# An antibody Fv against a PRD domain-containing protein

A helix-borne phenylalanine sits where the antibody's heavy and light chains both meet their target, a PRD domain-containing protein from Bacilli. All structures and binding effects here are computed, and none has been measured.

Target: MGQILPKEEAANIAFHIINAQNTVSLTNKGMDYAKLVGGVADIVKYELKIDFDIEGVHYQRFITHLKFFIQRYFDGKMINENDDGLFEQIAILYPKALAVAYKAKEYIEILYETKINKEEITYLTVHINRLMSNNNIHDEEINDNKK

Starting design: VH: QVQLPESGPRLVKPSETLSLTCSVSGESVSSSSYEWTWIRQHPGKGLEWIGNIYGRDKIDYSPSLKTRLTISIDTSKNQFYLRLNSATAADTAVYYCARNALDLEFGLIGLNDMEVWGQGTTVTVSS VL: DIVMTQSPLSLPVTPGEPASISCRSSQSYPDDLLSPYADWYLQKPGQSPQLLIYLDFDRASGVPDRFSGSGSGTYFTLKISRVEAEDVGVYYCMQKLHALRTFGQGTKVEIK

Numbering is sequential along each chain. Residues marked heavy or light belong to the binder, and all others to the target. Each trial modifies the current lead, initially the starting design.

## The helical face and its edges

Trial 1. Does heavy Lys58Gln + heavy Gly107Tyr + light Leu55Lys improve predicted affinity over the current lead?

Result: No, predicted affinity is poorer. The variant cannot be placed reliably. In the lead, heavy Lys58 rests against Gly76 and Lys77, heavy Gly107 grazes His127, and light Leu55 covers Thr64 and Phe68. Burying a charge or crowding the glycine's space could each be costly.

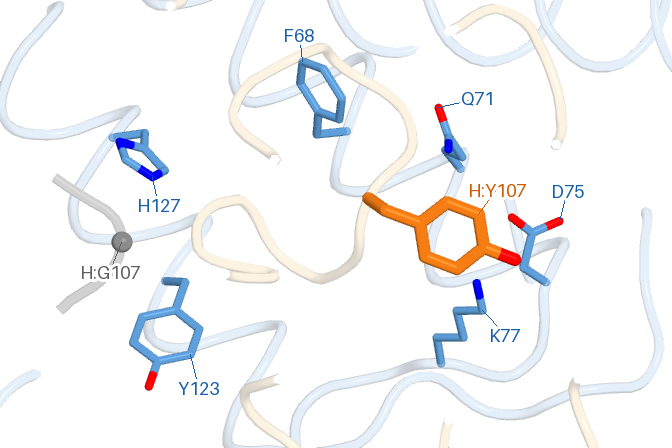
Heavy Gly107Tyr near Phe68, Tyr123 and His127, with the old side chain gray, the new orange and target residues blue. Dashes in these pictures mark polar contacts in a single prediction; some don't hold up in repeat predictions, and the text doesn't count them.

Trial 2. How does heavy Ser32Glu + light Asp31Ile + light Ser35Glu compare with the lead in predicted affinity?

Result: It falls short. No dependable pose emerges. Light Asp31 has no lasting contact, light Ser35 brushes Lys67, and heavy Ser32 skims Ile79, Asn80 and Glu81, where an added acid might be repelled.

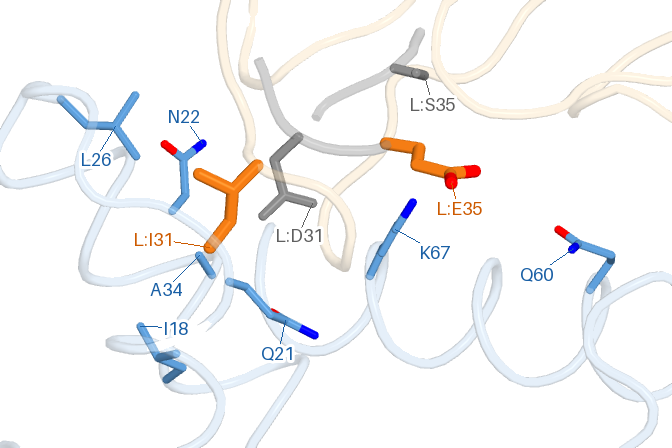
Light Asp31Ile + Ser35Glu with Leu26, Ala34 and Lys67.

Trial 3. How does light Leu33Asp + Tyr37Thr stack up against the lead on predicted binding?

Result: Behind it. The pose is uncertain. Light Leu33 normally touches Val37, a poor partner for an acid. Light Tyr37 lies across Thr64, Lys67 and Phe68, hydrogen-bonding to Thr64 and Lys67, and threonine may cover too little of that surface.

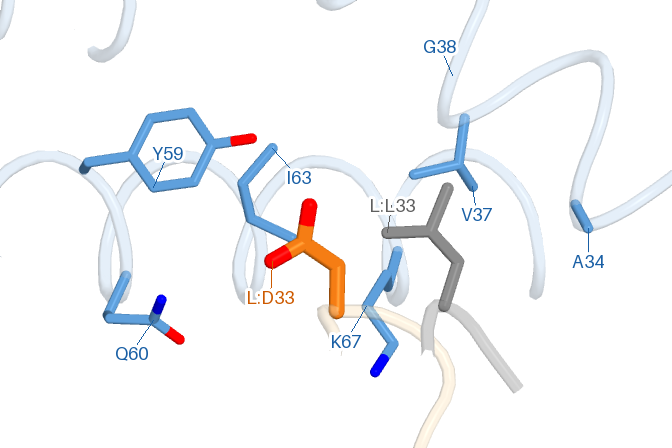
Light Leu33Asp with Ala34, Val37 and Ile63.

## The Ile79–Glu81 loop

Trial 4. True or false: with heavy Ser33Leu + heavy Glu105Asp + light Pro30Val, predicted binding falls below the lead's.

Result: False; it is predicted to bind better, and becomes the lead. Heavy 33 trades hydrogen bonds to Glu81 for nonpolar contact with Ile79 and Glu81, and heavy Ser32 settles against Ile79. The other mutated positions make no steady contact before or after. Better coverage of Ile79 is a plausible, unisolated cause.

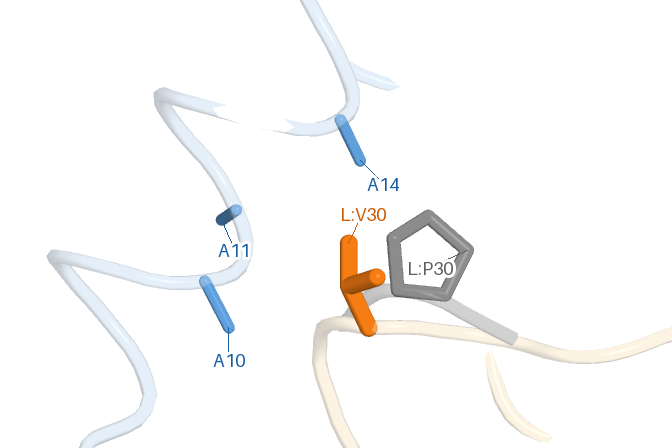
Light Pro30Val with Ala10, Ala11 and Ala14.

Trial 5. In what direction, if any, would heavy Ser31Ile + Gly107Phe move predicted binding?

Result: Sharply downward. The model finds no convincing pose. Isoleucine cannot keep heavy Ser31's hydrogen bond to Glu81, and a large ring may disturb heavy Gly107's backbone bond to His65.

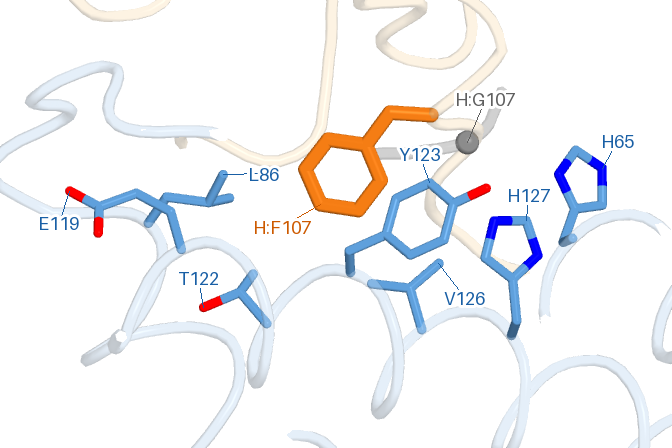
Heavy Gly107Phe with His65, Tyr123 and His127.

Trial 6. Does heavy Ser32Ala + heavy Phe106Tyr + light Leu34Met give better predicted affinity than the lead has?

Result: No, far poorer. The placement is unreliable. Alanine removes a hydroxyl from heavy 32, which hydrogen-bonds to Asn80's backbone and Glu81. Tyrosine adds one where heavy Phe106 meets Leu86, Tyr123 and Val126, a largely nonpolar patch. Methionine may also fit Gly30 and Ala34 less snugly than light Leu34.

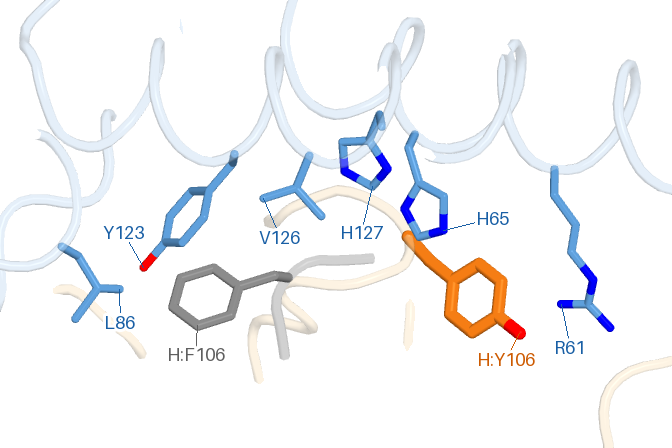
Heavy Phe106Tyr with Leu86, Tyr123 and Val126.

Trial 7. Where does heavy Ser32Arg + light Asp31Met stand relative to the lead in predicted affinity?

Result: It falls far short. No pose is trustworthy. Light Asp31 only grazes Ala34, so suspicion falls on heavy 32. Arginine complements Glu81's charge but probably cannot reproduce serine's close hydrogen bonds, and neither could glutamate or alanine.

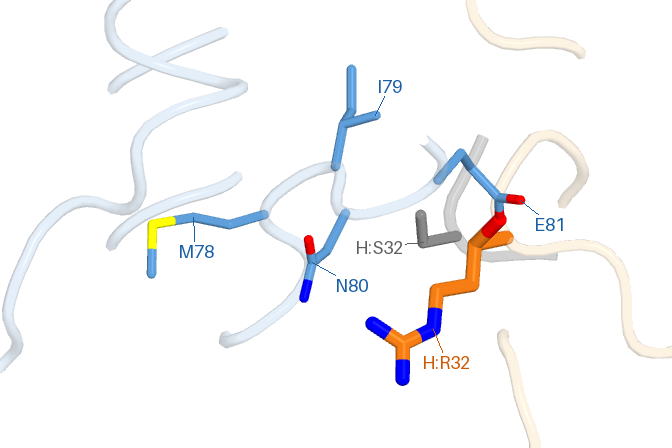
Heavy Ser32Arg with Ile79, Asn80 and Glu81.

## Around Phe68

Trial 8. How does heavy Leu33Tyr + light Tyr37Ile fare against the lead on predicted binding?

Result: Far ahead, making it the new lead. Heavy Tyr33 keeps the Ile79 and Glu81 contacts with a broader face. Light Ile37 still covers Thr64, Lys67 and Phe68, though without the hydrogen bond to Thr64. The binder shifts: heavy Ile109 reaches Leu86 and light Ser35 bonds to Lys67, while heavy Leu111 leaves Phe68. Either mutation may drive this resettling.

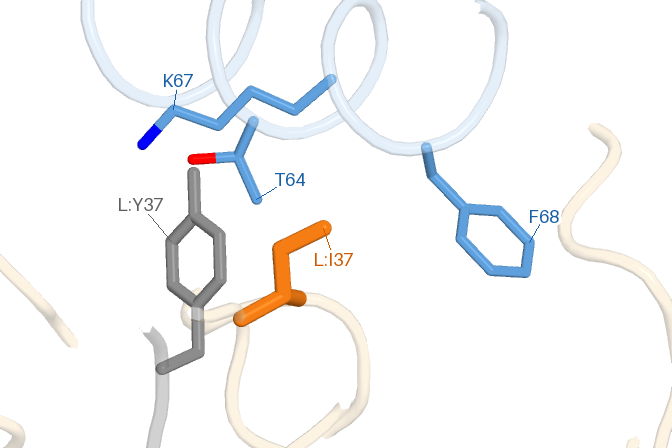
Light Tyr37Ile with Thr64, Lys67 and Phe68.

Trial 9. True or false: heavy Leu102Tyr + light Asp58Tyr leaves predicted binding weaker than the lead's.

Result: True, much weaker. Heavy 102 extends from Arg72 to Phe68, Ile79 and Lys77's backbone, and the pose moves. Light 58 keeps its hydrogen bond to His65 but loses salt bridges to Arg61 and Arg130. Leaving those arginines without their acid probably outweighs the added packing.

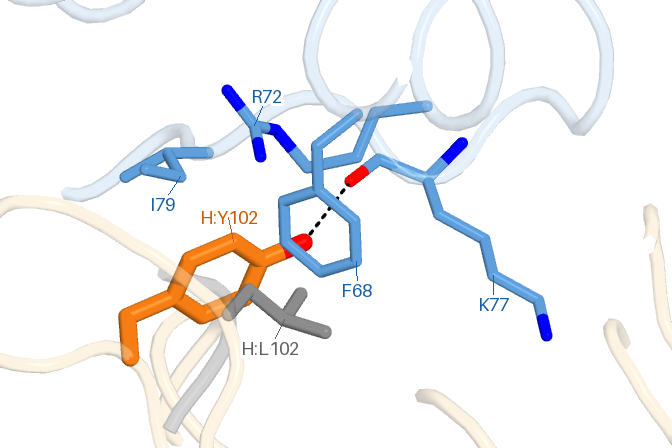
Heavy Leu102Tyr with Phe68, Arg72, Lys77 and Ile79.

Trial 10. Which way, if any, would heavy Tyr33Leu + heavy Leu104Phe + light Ile37Tyr move predicted binding?

Result: Steeply downward. Heavy Leu33 still meets Ile79 and Glu81, light Tyr37 hydrogen-bonds to Thr64 and Lys67, and heavy 104 adds Leu86 to its Ile79 and Tyr123 contacts. Yet the pose shifts and heavy Ile109 leaves Leu86. Undoing trial 8 likely explains the loss, though the phenylalanine may contribute.

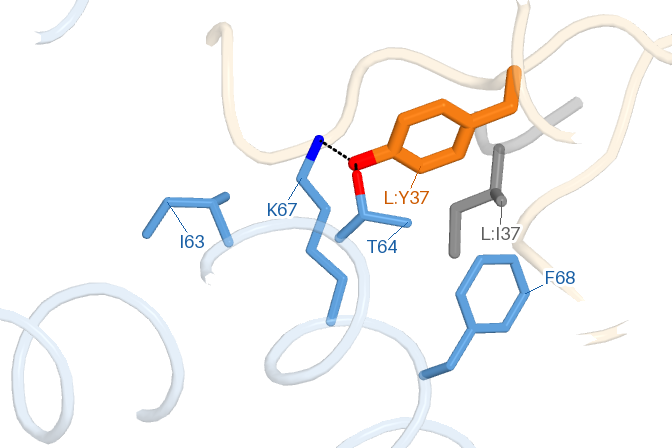
Light Ile37Tyr with Thr64, Lys67 and Phe68.

## The Leu86 patch and the light-chain loops

Trial 11. Does heavy Lys58Tyr + heavy Leu108Thr + light Val30Tyr raise predicted affinity above the lead's?

Result: No, it is far poorer. The complex has no reliable arrangement. Threonine offers less nonpolar surface where heavy Leu108 meets Leu86, Ile90 and Val126. The tyrosines may also crowd heavy Lys58's place by Gly76 and light Val30's by Ile17.

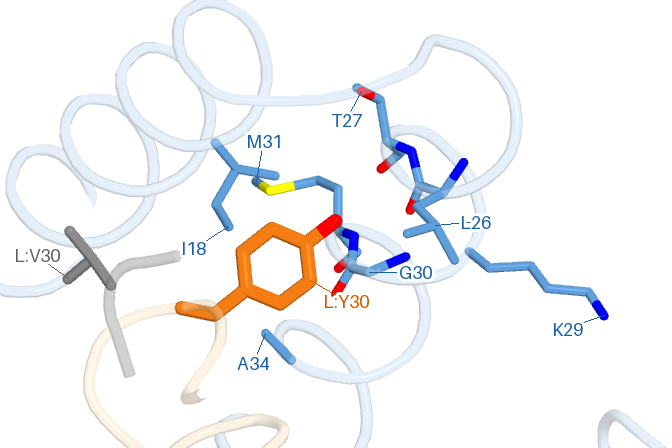
Light Val30Tyr with Ile18, Leu26 and Gly30.

Trial 12. How does heavy Gly107Pro + Leu108Phe compare with the lead in predicted affinity?

Result: It outperforms the lead and replaces it. Heavy 108 keeps Leu86 and Ile90 and exchanges Val126 for Leu93 and Tyr94, suggesting that this greasy patch accommodates a larger side chain. Heavy 107 has no steady contact as either residue, although proline could stiffen the loop.

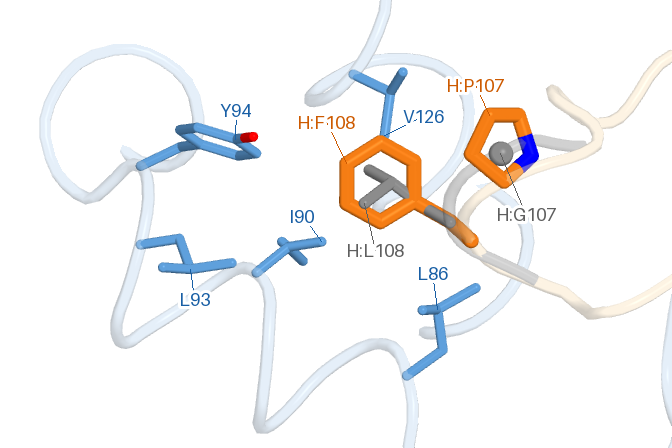
Heavy Gly107Pro + Leu108Phe with Leu86, Ile90, Leu93 and Tyr94.

Trial 13. How does light Leu33Val + Leu55Tyr + His98Tyr stack up against the lead on predicted binding?

Result: Far behind. Its position on the target is unresolved. Valine shortens light 33's reach toward Ala34 and Val37, and tyrosine enlarges light 55 against His65 and Phe68. Light His98 touches Tyr33 and hydrogen-bonds to Gln71 and Asp75, an arrangement a longer ring might upset.

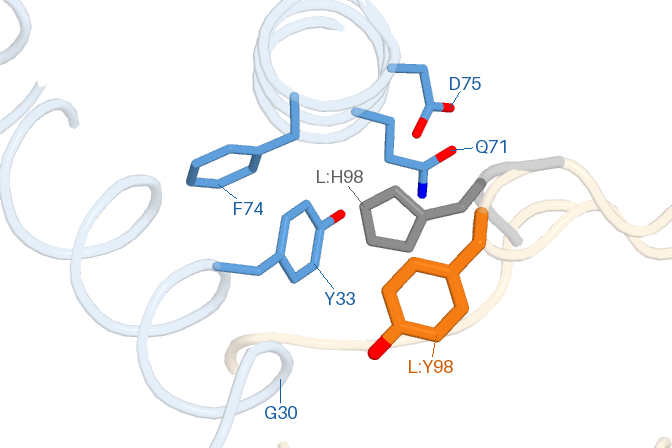
Light His98Tyr with Tyr33, Gln71 and Asp75.

## Between Ile79 and Tyr123

Trial 14. True or false: with heavy Tyr33Ser + heavy Asp103Leu + light Lys96Glu, predicted binding no longer matches the lead's.

Result: True, it is expected to bind less well. Heavy Ser33 hydrogen-bonds to Glu81 but gives up Ile79, which heavy 103 now touches instead of Tyr123. Light 96 remains marginal, near Gln71, while light His98 loses its bond to Asp75. The new polar bonds apparently do not compensate.

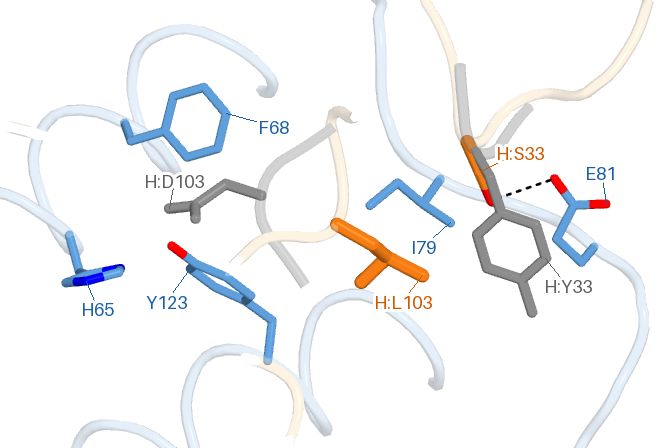
Heavy Tyr33Ser + Asp103Leu with Ile79, Glu81 and Tyr123.

Trial 15. In what direction, if any, would heavy Tyr33Thr + Asp103Gly + Leu104Phe move predicted binding?

Result: Downward. Heavy Thr33 likewise swaps Ile79 packing for a hydrogen bond to Glu81. Heavy 103 and 104 both leave Tyr123, the glycine making only faint contacts and the phenylalanine meeting Phe68. Heavy Phe108 loses Ile90 and heavy Ile109 loses Leu86, so poorer coverage of that patch may contribute.

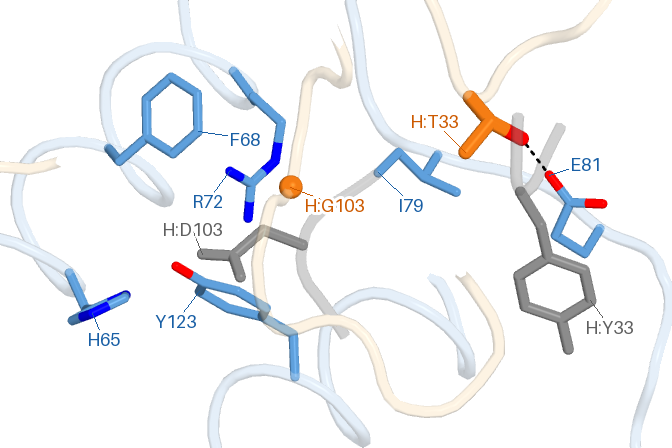
Heavy Tyr33Thr + Asp103Gly with Phe68, Ile79 and Glu81.

Trial 16. Does heavy Asp103Gly + light Asp56Asn + light Lys96Ile give better predicted affinity than the lead has?

Result: Yes, better, and it becomes the lead. Heavy 103 leaves Tyr123 to skim His65 and Phe68, and heavy Phe106 meets Tyr123 as the pose shifts. Light 56 stays against Thr64, and light 96 remains peripheral. Removing charges near nonpolar surface may help, but the contacts single out no cause. The glycine alone probably does not explain trial 15's decline.

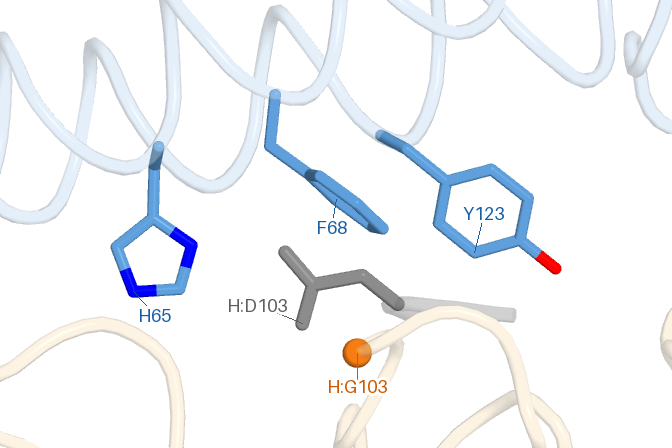
Heavy Asp103Gly with His65, Phe68 and Tyr123.

## The whole interface

The trial 16 design is the best overall, predicted to bind far better than the start, with a confidently modelled interface. It carries heavy Ser33Tyr + Asp103Gly + Glu105Asp + Gly107Pro + Leu108Phe and light Pro30Val + Tyr37Ile + Asp56Asn + Lys96Ile.

Final design: VH: QVQLPESGPRLVKPSETLSLTCSVSGESVSSSYYEWTWIRQHPGKGLEWIGNIYGRDKIDYSPSLKTRLTISIDTSKNQFYLRLNSATAADTAVYYCARNALGLDFPFIGLNDMEVWGQGTTVTVSS VL: DIVMTQSPLSLPVTPGEPASISCRSSQSYVDDLLSPIADWYLQKPGQSPQLLIYLNFDRASGVPDRFSGSGSGTYFTLKISRVEAEDVGVYYCMQILHALRTFGQGTKVEIK

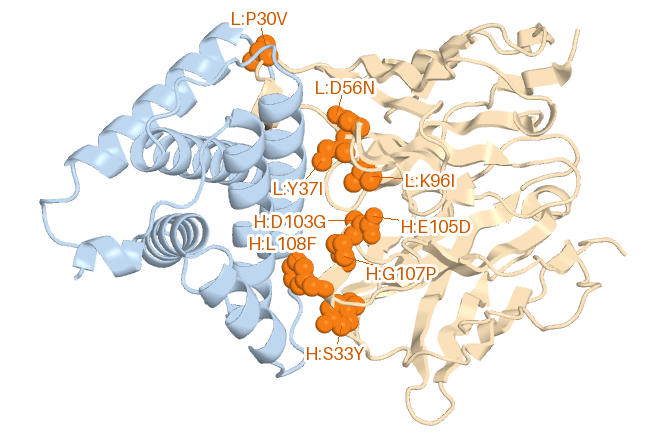
The final complex, target pale blue and binder pale orange, with side chains that differ from the start as orange spheres.

Since mutations always come in groups, individual preferences are inferences. The predictions favor nonpolar coverage: heavy Phe106, Phe108 and Ile109 over Leu86, Ile90, Tyr123 and Val126; light Ile37 and Leu55 around Phe68; and light Leu33 and Leu34 near Ala34. On the Ile79–Glu81 loop, they favor a small hydrogen-bonding serine at heavy 32 beside a broad tyrosine at heavy 33. Acids suit the basic residues, with light Asp58 facing Arg61 and Arg130, and heavy Glu35 and Asp60, never varied, facing Lys77.

The predictions disfavor replacing heavy Ser32 or light Asp58, aromatic rings at heavy 107, small polar residues at heavy 33 or 108, and charges at light 33 or 55.